# Mutations in a nanobody modelled against a Bifidobacterium VapC toxin

The target was a type II toxin-antitoxin system VapC family toxin from an unclassified Bifidobacterium.

Target sequence: MIILDTNVVSETFKEDPDSHVAQWLKKQQPSSLRLCSITVAELLYGLRLMPEGRKKRDLSILITRTLLKYNGRTLSFDAASANNYAAIASQRKRAGHNVSIFDTQIAGIAAANHCSIATRNTKDFEDSGLDIINPWEYEG

Starting nanobody, numbered sequentially: EVQLVESGGGLVQAGGSLRLFCAASGFTLSDYHFAWLRQAPGKRREWVALILSDGGTDYADSVKDRFTISRDNAKNTVSLQMNSLKPEDTAIYFCARINVGNFDLWGQGTQVTVSS

Predicted starting complex, target first:
Amino acid sequence: MIILDTNVVSETFKEDPDSHVAQWLKKQQPSSLRLCSITVAELLYGLRLMPEGRKKRDLSILITRTLLKYNGRTLSFDAASANNYAAIASQRKRAGHNVSIFDTQIAGIAAANHCSIATRNTKDFEDSGLDIINPWEYEG
Amino acid sequence: EVQLVESGGGLVQAGGSLRLFCAASGFTLSDYHFAWLRQAPGKRREWVALILSDGGTDYADSVKDRFTISRDNAKNTVSLQMNSLKPEDTAIYFCARINVGNFDLWGQGTQVTVSS
């Protein structure tokens, strides 16, 4: 099971997505892919910051359809996620990393659900104990 | 109580038209996105049309240019105008409220039957 980080999901909204990302996504079974509530929050927040107009309406449709596509496959930040968050955050802080609240919440969800994370920013998950996949580096 | 109630289904000849209505009660329609979905005999429920709270719309390819979803916030209703109906449009049609990627409220459905 693989959680898609926000940057992977946002790539699918582009007119000309990165070809490596597109190929990697096409290879995955749809049932193995997950969103998390943190990504949902980031997408909806980004949408609210956009000026009113056609671009905002078009993105609103794309986001709504994406969230519906992942109905039943969007993971929440629950008590198990919170316990894993604390473990990952403390471990990364002791290792000298900056601890991002949002990224560590995603990592907590992934750990609680035994998921890998697909992201462009693999450094943000160093020393998390998780399998991290960078779809931009996918080579067929 | 919070509910959606569909109406307007029935039997129609191919090439004909129907208008479905979805009446919302117990909540303010203007705060939500809505969809029409349908389930043909022996098939999965599929989305048909989508309308956002800001009025944006989208359609499944199979119904594009034949169906029009609209909302009337003053009457607290969503409707689906169905033109140029085909036998393959025969299904139970459901109105559903969308809450952040979930269909969290469903109507009971209304039968549409298109005869050849």

All structures and outcomes described here were computed predictions, and no affinity was measured.

## Isoleucine in place of Thr57

In predicted binding, the Ile57 mutant was improved, and it became the template for subsequent mutations. Both side chains only grazed target Ile61, so the benefit may have been indirect. Binder Asp54 gained a hydrogen bond to target Ser60, and binder Leu50 shifted from target Thr64 to Leu68.

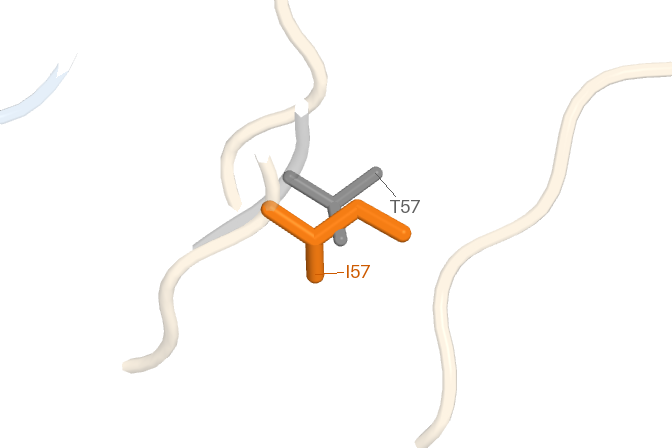
Isoleucine (orange) in place of Thr57 (gray), with no target residue (blue in other close-ups) near enough to draw. These views use one predicted model apiece and draw its polar contacts as dashes; the text counts only contacts that most of the models share.

## Tryptophan in place of Asp54

As modelled, Trp54 was a large loss for binding. Aspartate had rested against target Arg57 and hydrogen-bonded to Ser60, whereas the mutant could not be placed reliably. A bulky indole probably suited this polar site poorly.

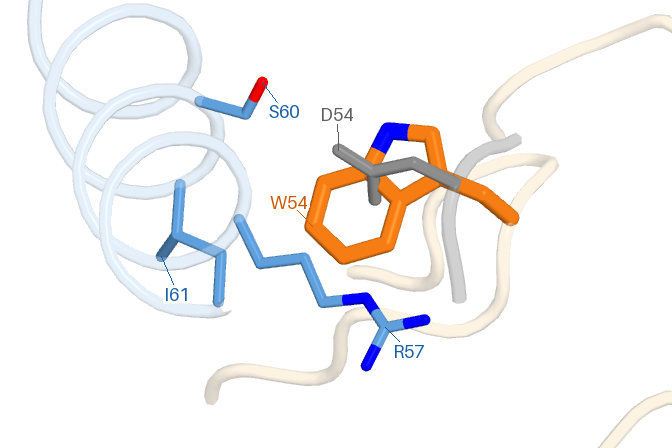
Tryptophan in place of Asp54, with target Arg57, Ser60 and Ile61.

## Histidine in place of Leu50, threonine in place of Gly56, aspartate in place of Gly101

By the model's reckoning, this triple mutant was a much weaker binder than the template, and its position on the target was uncertain. Leu50 had packed against target Leu68, while Gly56 had skimmed target Ile61 and Gly101 had bordered Leu67, Leu68 and Asn71. Polar histidine may have disrupted hydrophobic packing, but the mutations' effects could not be separated here.

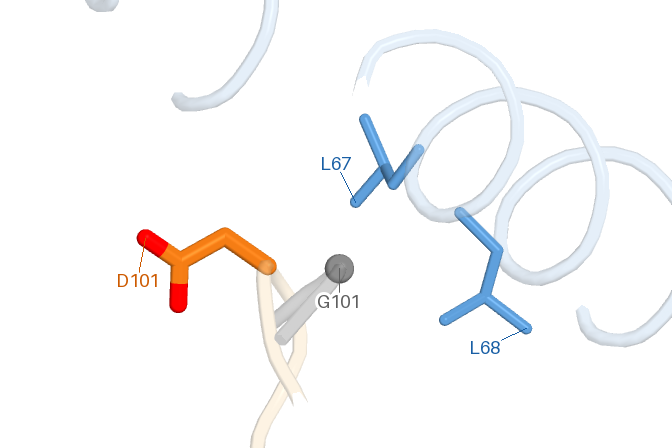
Aspartate in place of Gly101, overlaid on the template's pose, with target Leu67 and Leu68.

## Aspartate in place of Gly101

The predicted effect of Asp101 alone on binding was roughly neutral, and the template was kept. Unlike glycine, it packed against target Leu67 and made a backbone hydrogen bond to Asn71. Binder Ile98 also reached target Thr64, but binder Leu50 and Asp54 lost their respective links to Leu68 and Ser60, perhaps cancelling the gains. The preceding loss therefore probably involved His50 or Thr56.

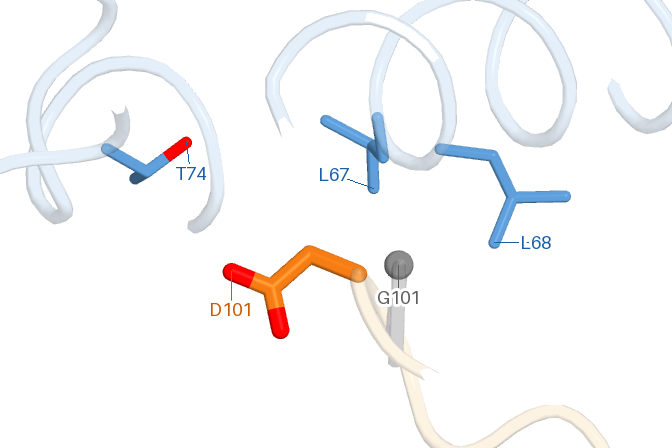
Aspartate in place of Gly101, with target Leu67, Leu68 and Thr74.

## Phenylalanine in place of Leu50, histidine in place of Leu52

The Phe50/His52 mutant, set against the template, was a far weaker predicted binder, with no dependable binding mode. Leu50 had contacted target Leu68, and Leu52 had covered target Ser60, Ile61 and Thr64. Rigid rings may have fitted this helical face less well than leucines.

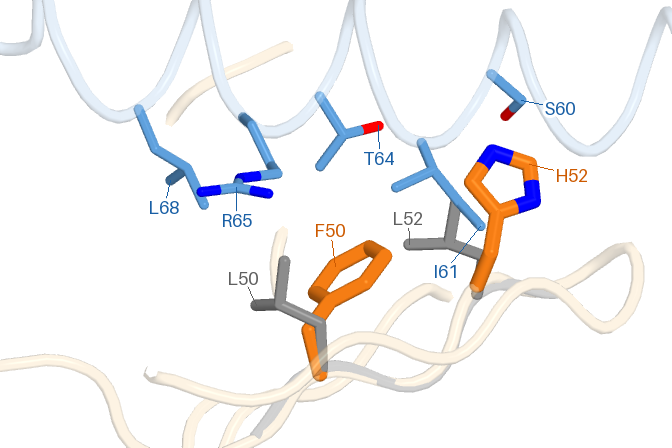
Phenylalanine and histidine in place of Leu50 and Leu52, overlaid on the template's pose, with target Ile61, Thr64 and Leu68.

## Alanine in place of Gly56, aspartate in place of Gly101

Together, Ala56 and Asp101 were predicted to make the nanobody a better binder, and both entered the template. Where glycine had only brushed target Ile61, alanine packed against Arg57 and Ile61. Asp101 again engaged target Leu67 and Asn71, while binder Leu50 left Leu68. Because Asp101 alone had been neutral, alanine's added methyl group probably made the difference, independently or in concert with it.

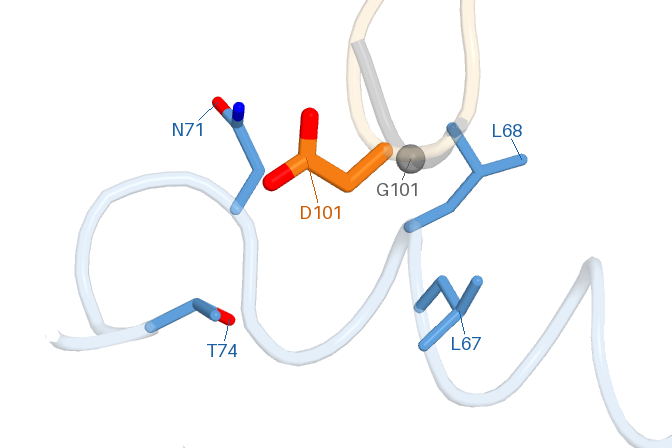
Aspartate in place of Gly101, with target Leu67, Leu68, Asn71 and Thr74.

## Tyrosine in place of Asp54, methionine in place of Asp58, leucine in place of Asp101

In computed binding, this triple mutant was severely impaired, and no credible complex emerged. Asp54 had hydrogen-bonded to target Ser60, Asp58 had contacted Ile61 and formed a salt bridge with Arg65, and Asp101 had engaged Leu67 and Asn71. Removing three negative charges plausibly spoiled the match to an arginine-bearing surface.

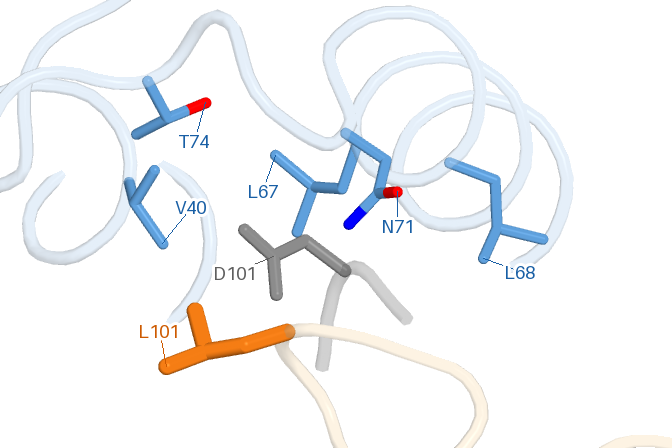
Leucine in place of Asp101, overlaid on the template's pose, with target Val40, Leu67 and Asn71.

## Lysine in place of Leu50, phenylalanine in place of Leu52

As modelled, Lys50 with Phe52 was a major loss for binding and left the nanobody's placement unresolved. Leu50 had lain at the edge of target Arg65, and Leu52 against Ser60, Ile61 and Thr64. Lysine may have been repelled by the arginine, or phenylalanine may have crowded the helix.

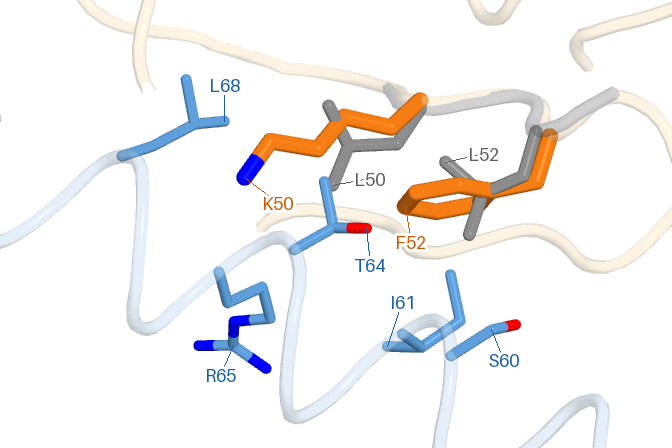
Lysine and phenylalanine in place of Leu50 and Leu52, overlaid on the template's pose, with target Ile61, Thr64 and Arg65.

## Asparagine in place of Asp54, aspartate in place of Asn102

By the model's reckoning, the Asn54/Asp102 mutant bound about as well as the template, and it was not adopted. Asn54 preserved the hydrogen bond to target Ser60, suggesting that this bond needed no charge. Asp102 packed against and hydrogen-bonded to target Asn71, which Asn102 had only grazed, without net benefit.

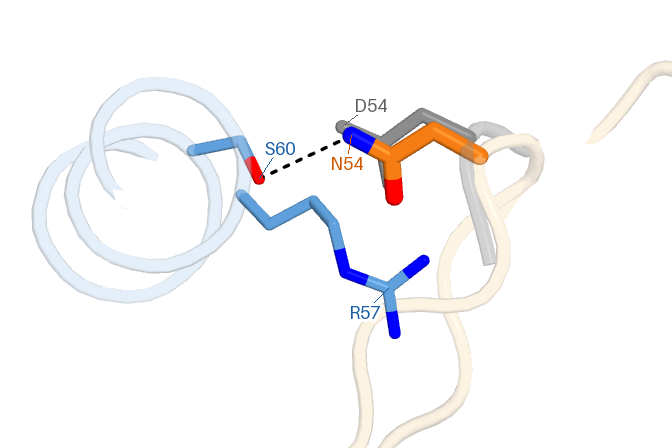
Asparagine in place of Asp54, with target Arg57 and Ser60.

## Tyrosine in place of His33, lysine in place of Val100

The predicted effect of Tyr33 with Lys100 on binding was strongly detrimental, and the resulting complex was unreliable. His33 had lightly touched target Thr64, and Val100 had bordered target Val40, Leu44 and Leu67. A charge beside that hydrophobic patch was a plausible cause, although the larger tyrosine could also have contributed.

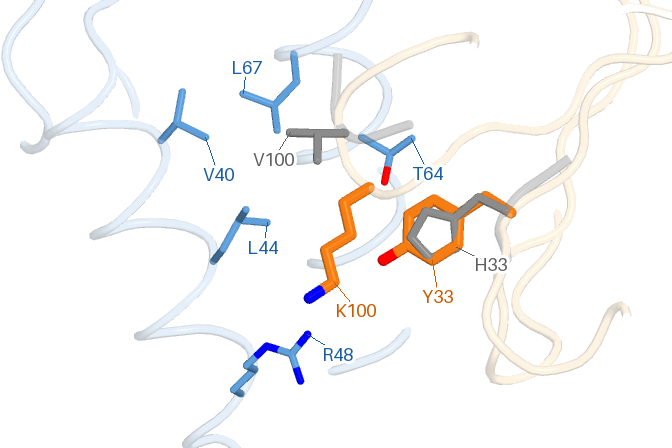
Tyrosine and lysine in place of His33 and Val100, overlaid on the template's pose, with target Val40, Leu44, Thr64 and Leu67.

## Tryptophan in place of Asn102

The Trp102 mutant, set against the template, was a far weaker predicted binder. Both residues made only glancing contact with target Leu68 and Asn71, so the contacts did not explain the loss.

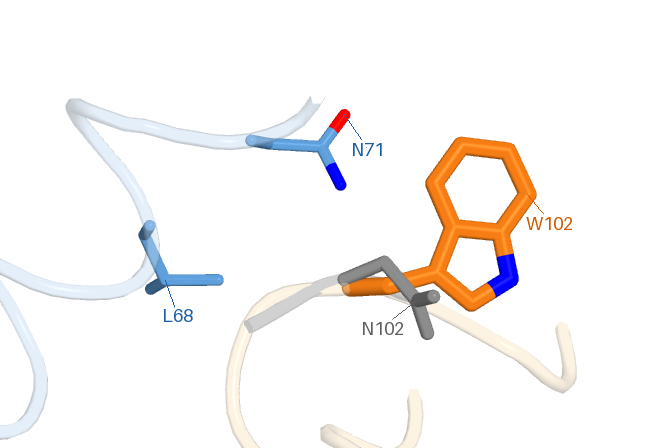
Tryptophan in place of Asn102, with target Leu68 and Asn71.

## Valine in place of Leu29, asparagine in place of Asp54, phenylalanine in place of Asn99

These three mutations were predicted to yield a better binder, and all were carried forward. Positions 29 and 99 had no persistent target contact before or after, and Asn54 retained the bond to target Ser60. Binder Ile98 gained packing against target Thr64, possibly through a loop adjustment, but no single mutation could be credited.

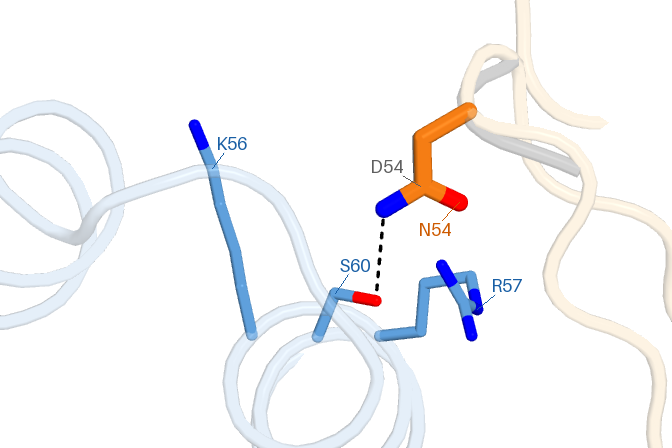
Asparagine in place of Asp54, with target Lys56, Arg57 and Ser60.

## Isoleucine in place of Leu52, glutamine in place of Asn54

In predicted binding, the Ile52/Gln54 mutant was greatly impaired. Isoleucine kept target Ile61 but exchanged Ser60 and Thr64 for Arg57. The longer glutamine also lay against Arg57 and lost the Ser60 hydrogen bond. New packing of binder His33 and Leu50 against target Thr64 did not compensate, suggesting that side-chain branching or length mattered even with similar chemistry.

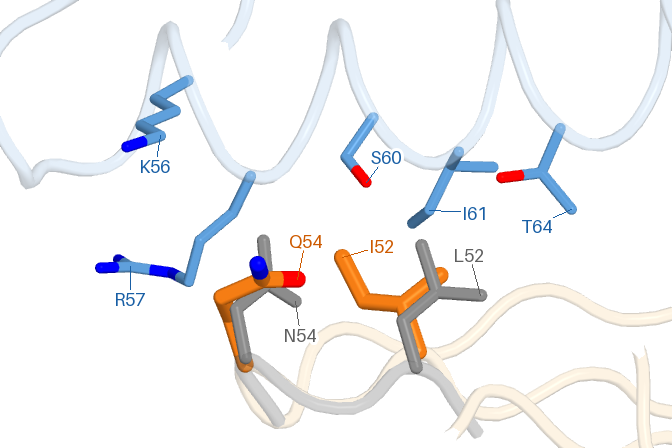
Isoleucine and glutamine in place of Leu52 and Asn54, with target Arg57, Ser60, Ile61 and Thr64.

## Tryptophan in place of Ile98, isoleucine in place of Asn102

As modelled, Trp98 with Ile102 was a heavy loss for binding, leaving no well-defined orientation. Ile98 had packed against target Thr64 and Leu68, and in this template Asn102 had hydrogen-bonded to target Asn71. Tryptophan may have been too large, and isoleucine's side chain offered no hydrogen bonding.

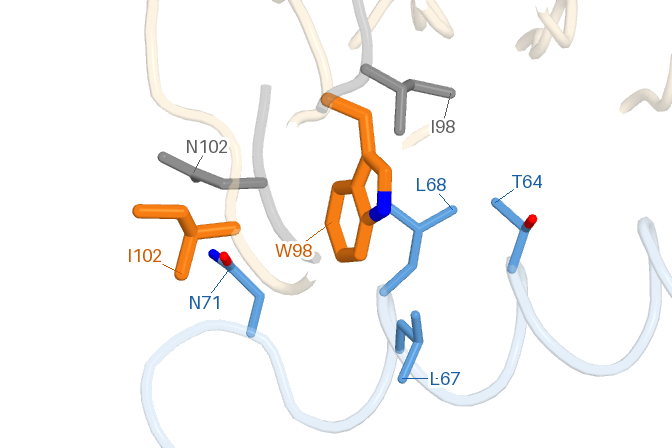
Tryptophan and isoleucine in place of Ile98 and Asn102, with target Thr64, Leu68 and Asn71.

## Leucine in place of Ala56, glycine in place of Asp58, proline in place of Asp101

By the model's reckoning, this triple mutant bound much more weakly than the template. Leu56 retained alanine's contacts, but Gly58 lost the salt bridge to target Arg65 and scarcely reached Ile61. Pro101 packed against target Val40, Leu67 and Thr74 without the backbone bond to Asn71. Binder Asn54 lost its bond to Ser60, and Ile98 its contact with Thr64. Added packing, including that of binder Leu50 and Val100, apparently could not replace the polar links.

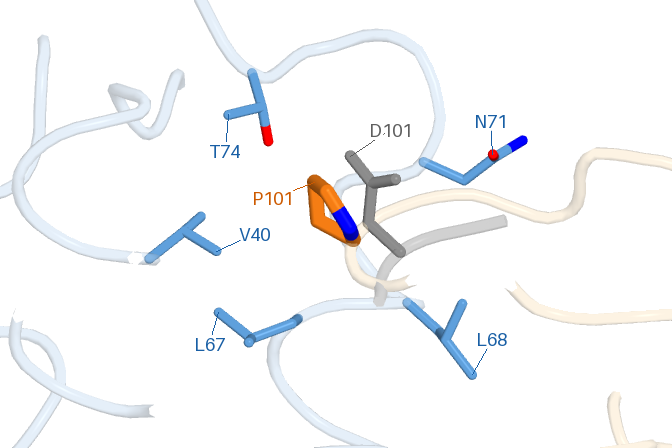
Proline in place of Asp101, with target Val40, Leu67, Asn71 and Thr74.

## Histidine in place of Tyr32, arginine in place of Asn102

The predicted effect of His32 with Arg102 on binding was favorable, and both were retained. Neither residue at position 32 made lasting target contact, while Arg102 gave up the hydrogen bond to target Asn71 and only skimmed Leu68 and Asn71. The contacts left the gain unexplained.

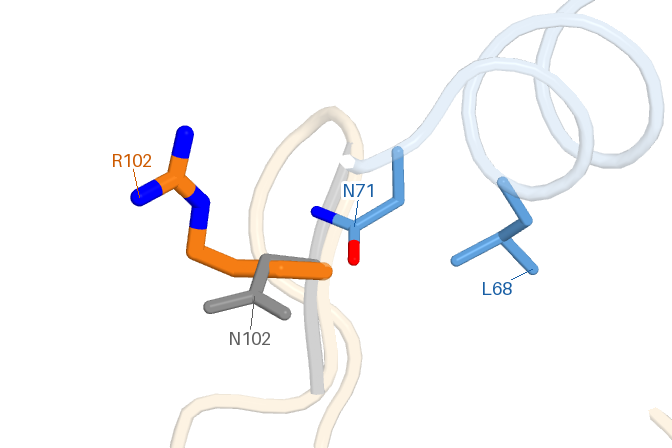
Arginine in place of Asn102, with target Leu68 and Asn71.

## Final design and target preferences

The His32/Arg102 mutant was the best design overall, with predicted binding far better than that of the starting nanobody. It also carried Val29, Asn54, Ala56, Ile57, Phe99 and Asp101.

Final sequence: EVQLVESGGGLVQAGGSLRLFCAASGFTVSDHHFAWLRQAPGKRREWVALILSNGAIDYADSVKDRFTISRDNAKNTVSLQMNSLKPEDTAIYFCARIFVDRFDLWGQGTQVTVSS

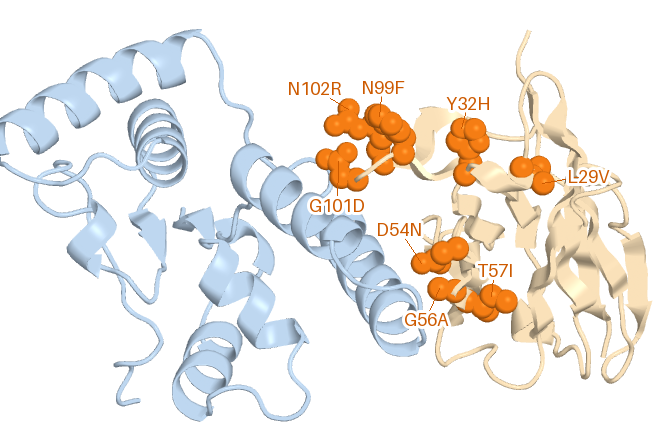
The final complex, with the target pale blue, the binder pale orange and the mutated side chains as orange spheres.

The predictions favored closely fitted nonpolar side chains along the target helix from Arg57 to Leu68. Binder Leu52 covered Ser60, Ile61 and Thr64, and binder Ala56 met Arg57 and Ile61. Further along, binder Trp47 lay against Arg65, Ile98 against Thr64 and Leu68, and Phe103 against Leu68.

They also favored keeping polar links: a short aspartate or asparagine at position 54 for target Ser60, and aspartate at 58 for target Arg65. Asp101 added a backbone bond to target Asn71 but brought no gain alone.

The models disfavored tryptophan at 54 or 102. Judged only from combined mutations, they also disfavored replacing Leu50, Leu52 or Asp58, enlarging Ile98, and placing lysine at 100 beside the target's hydrophobic patch.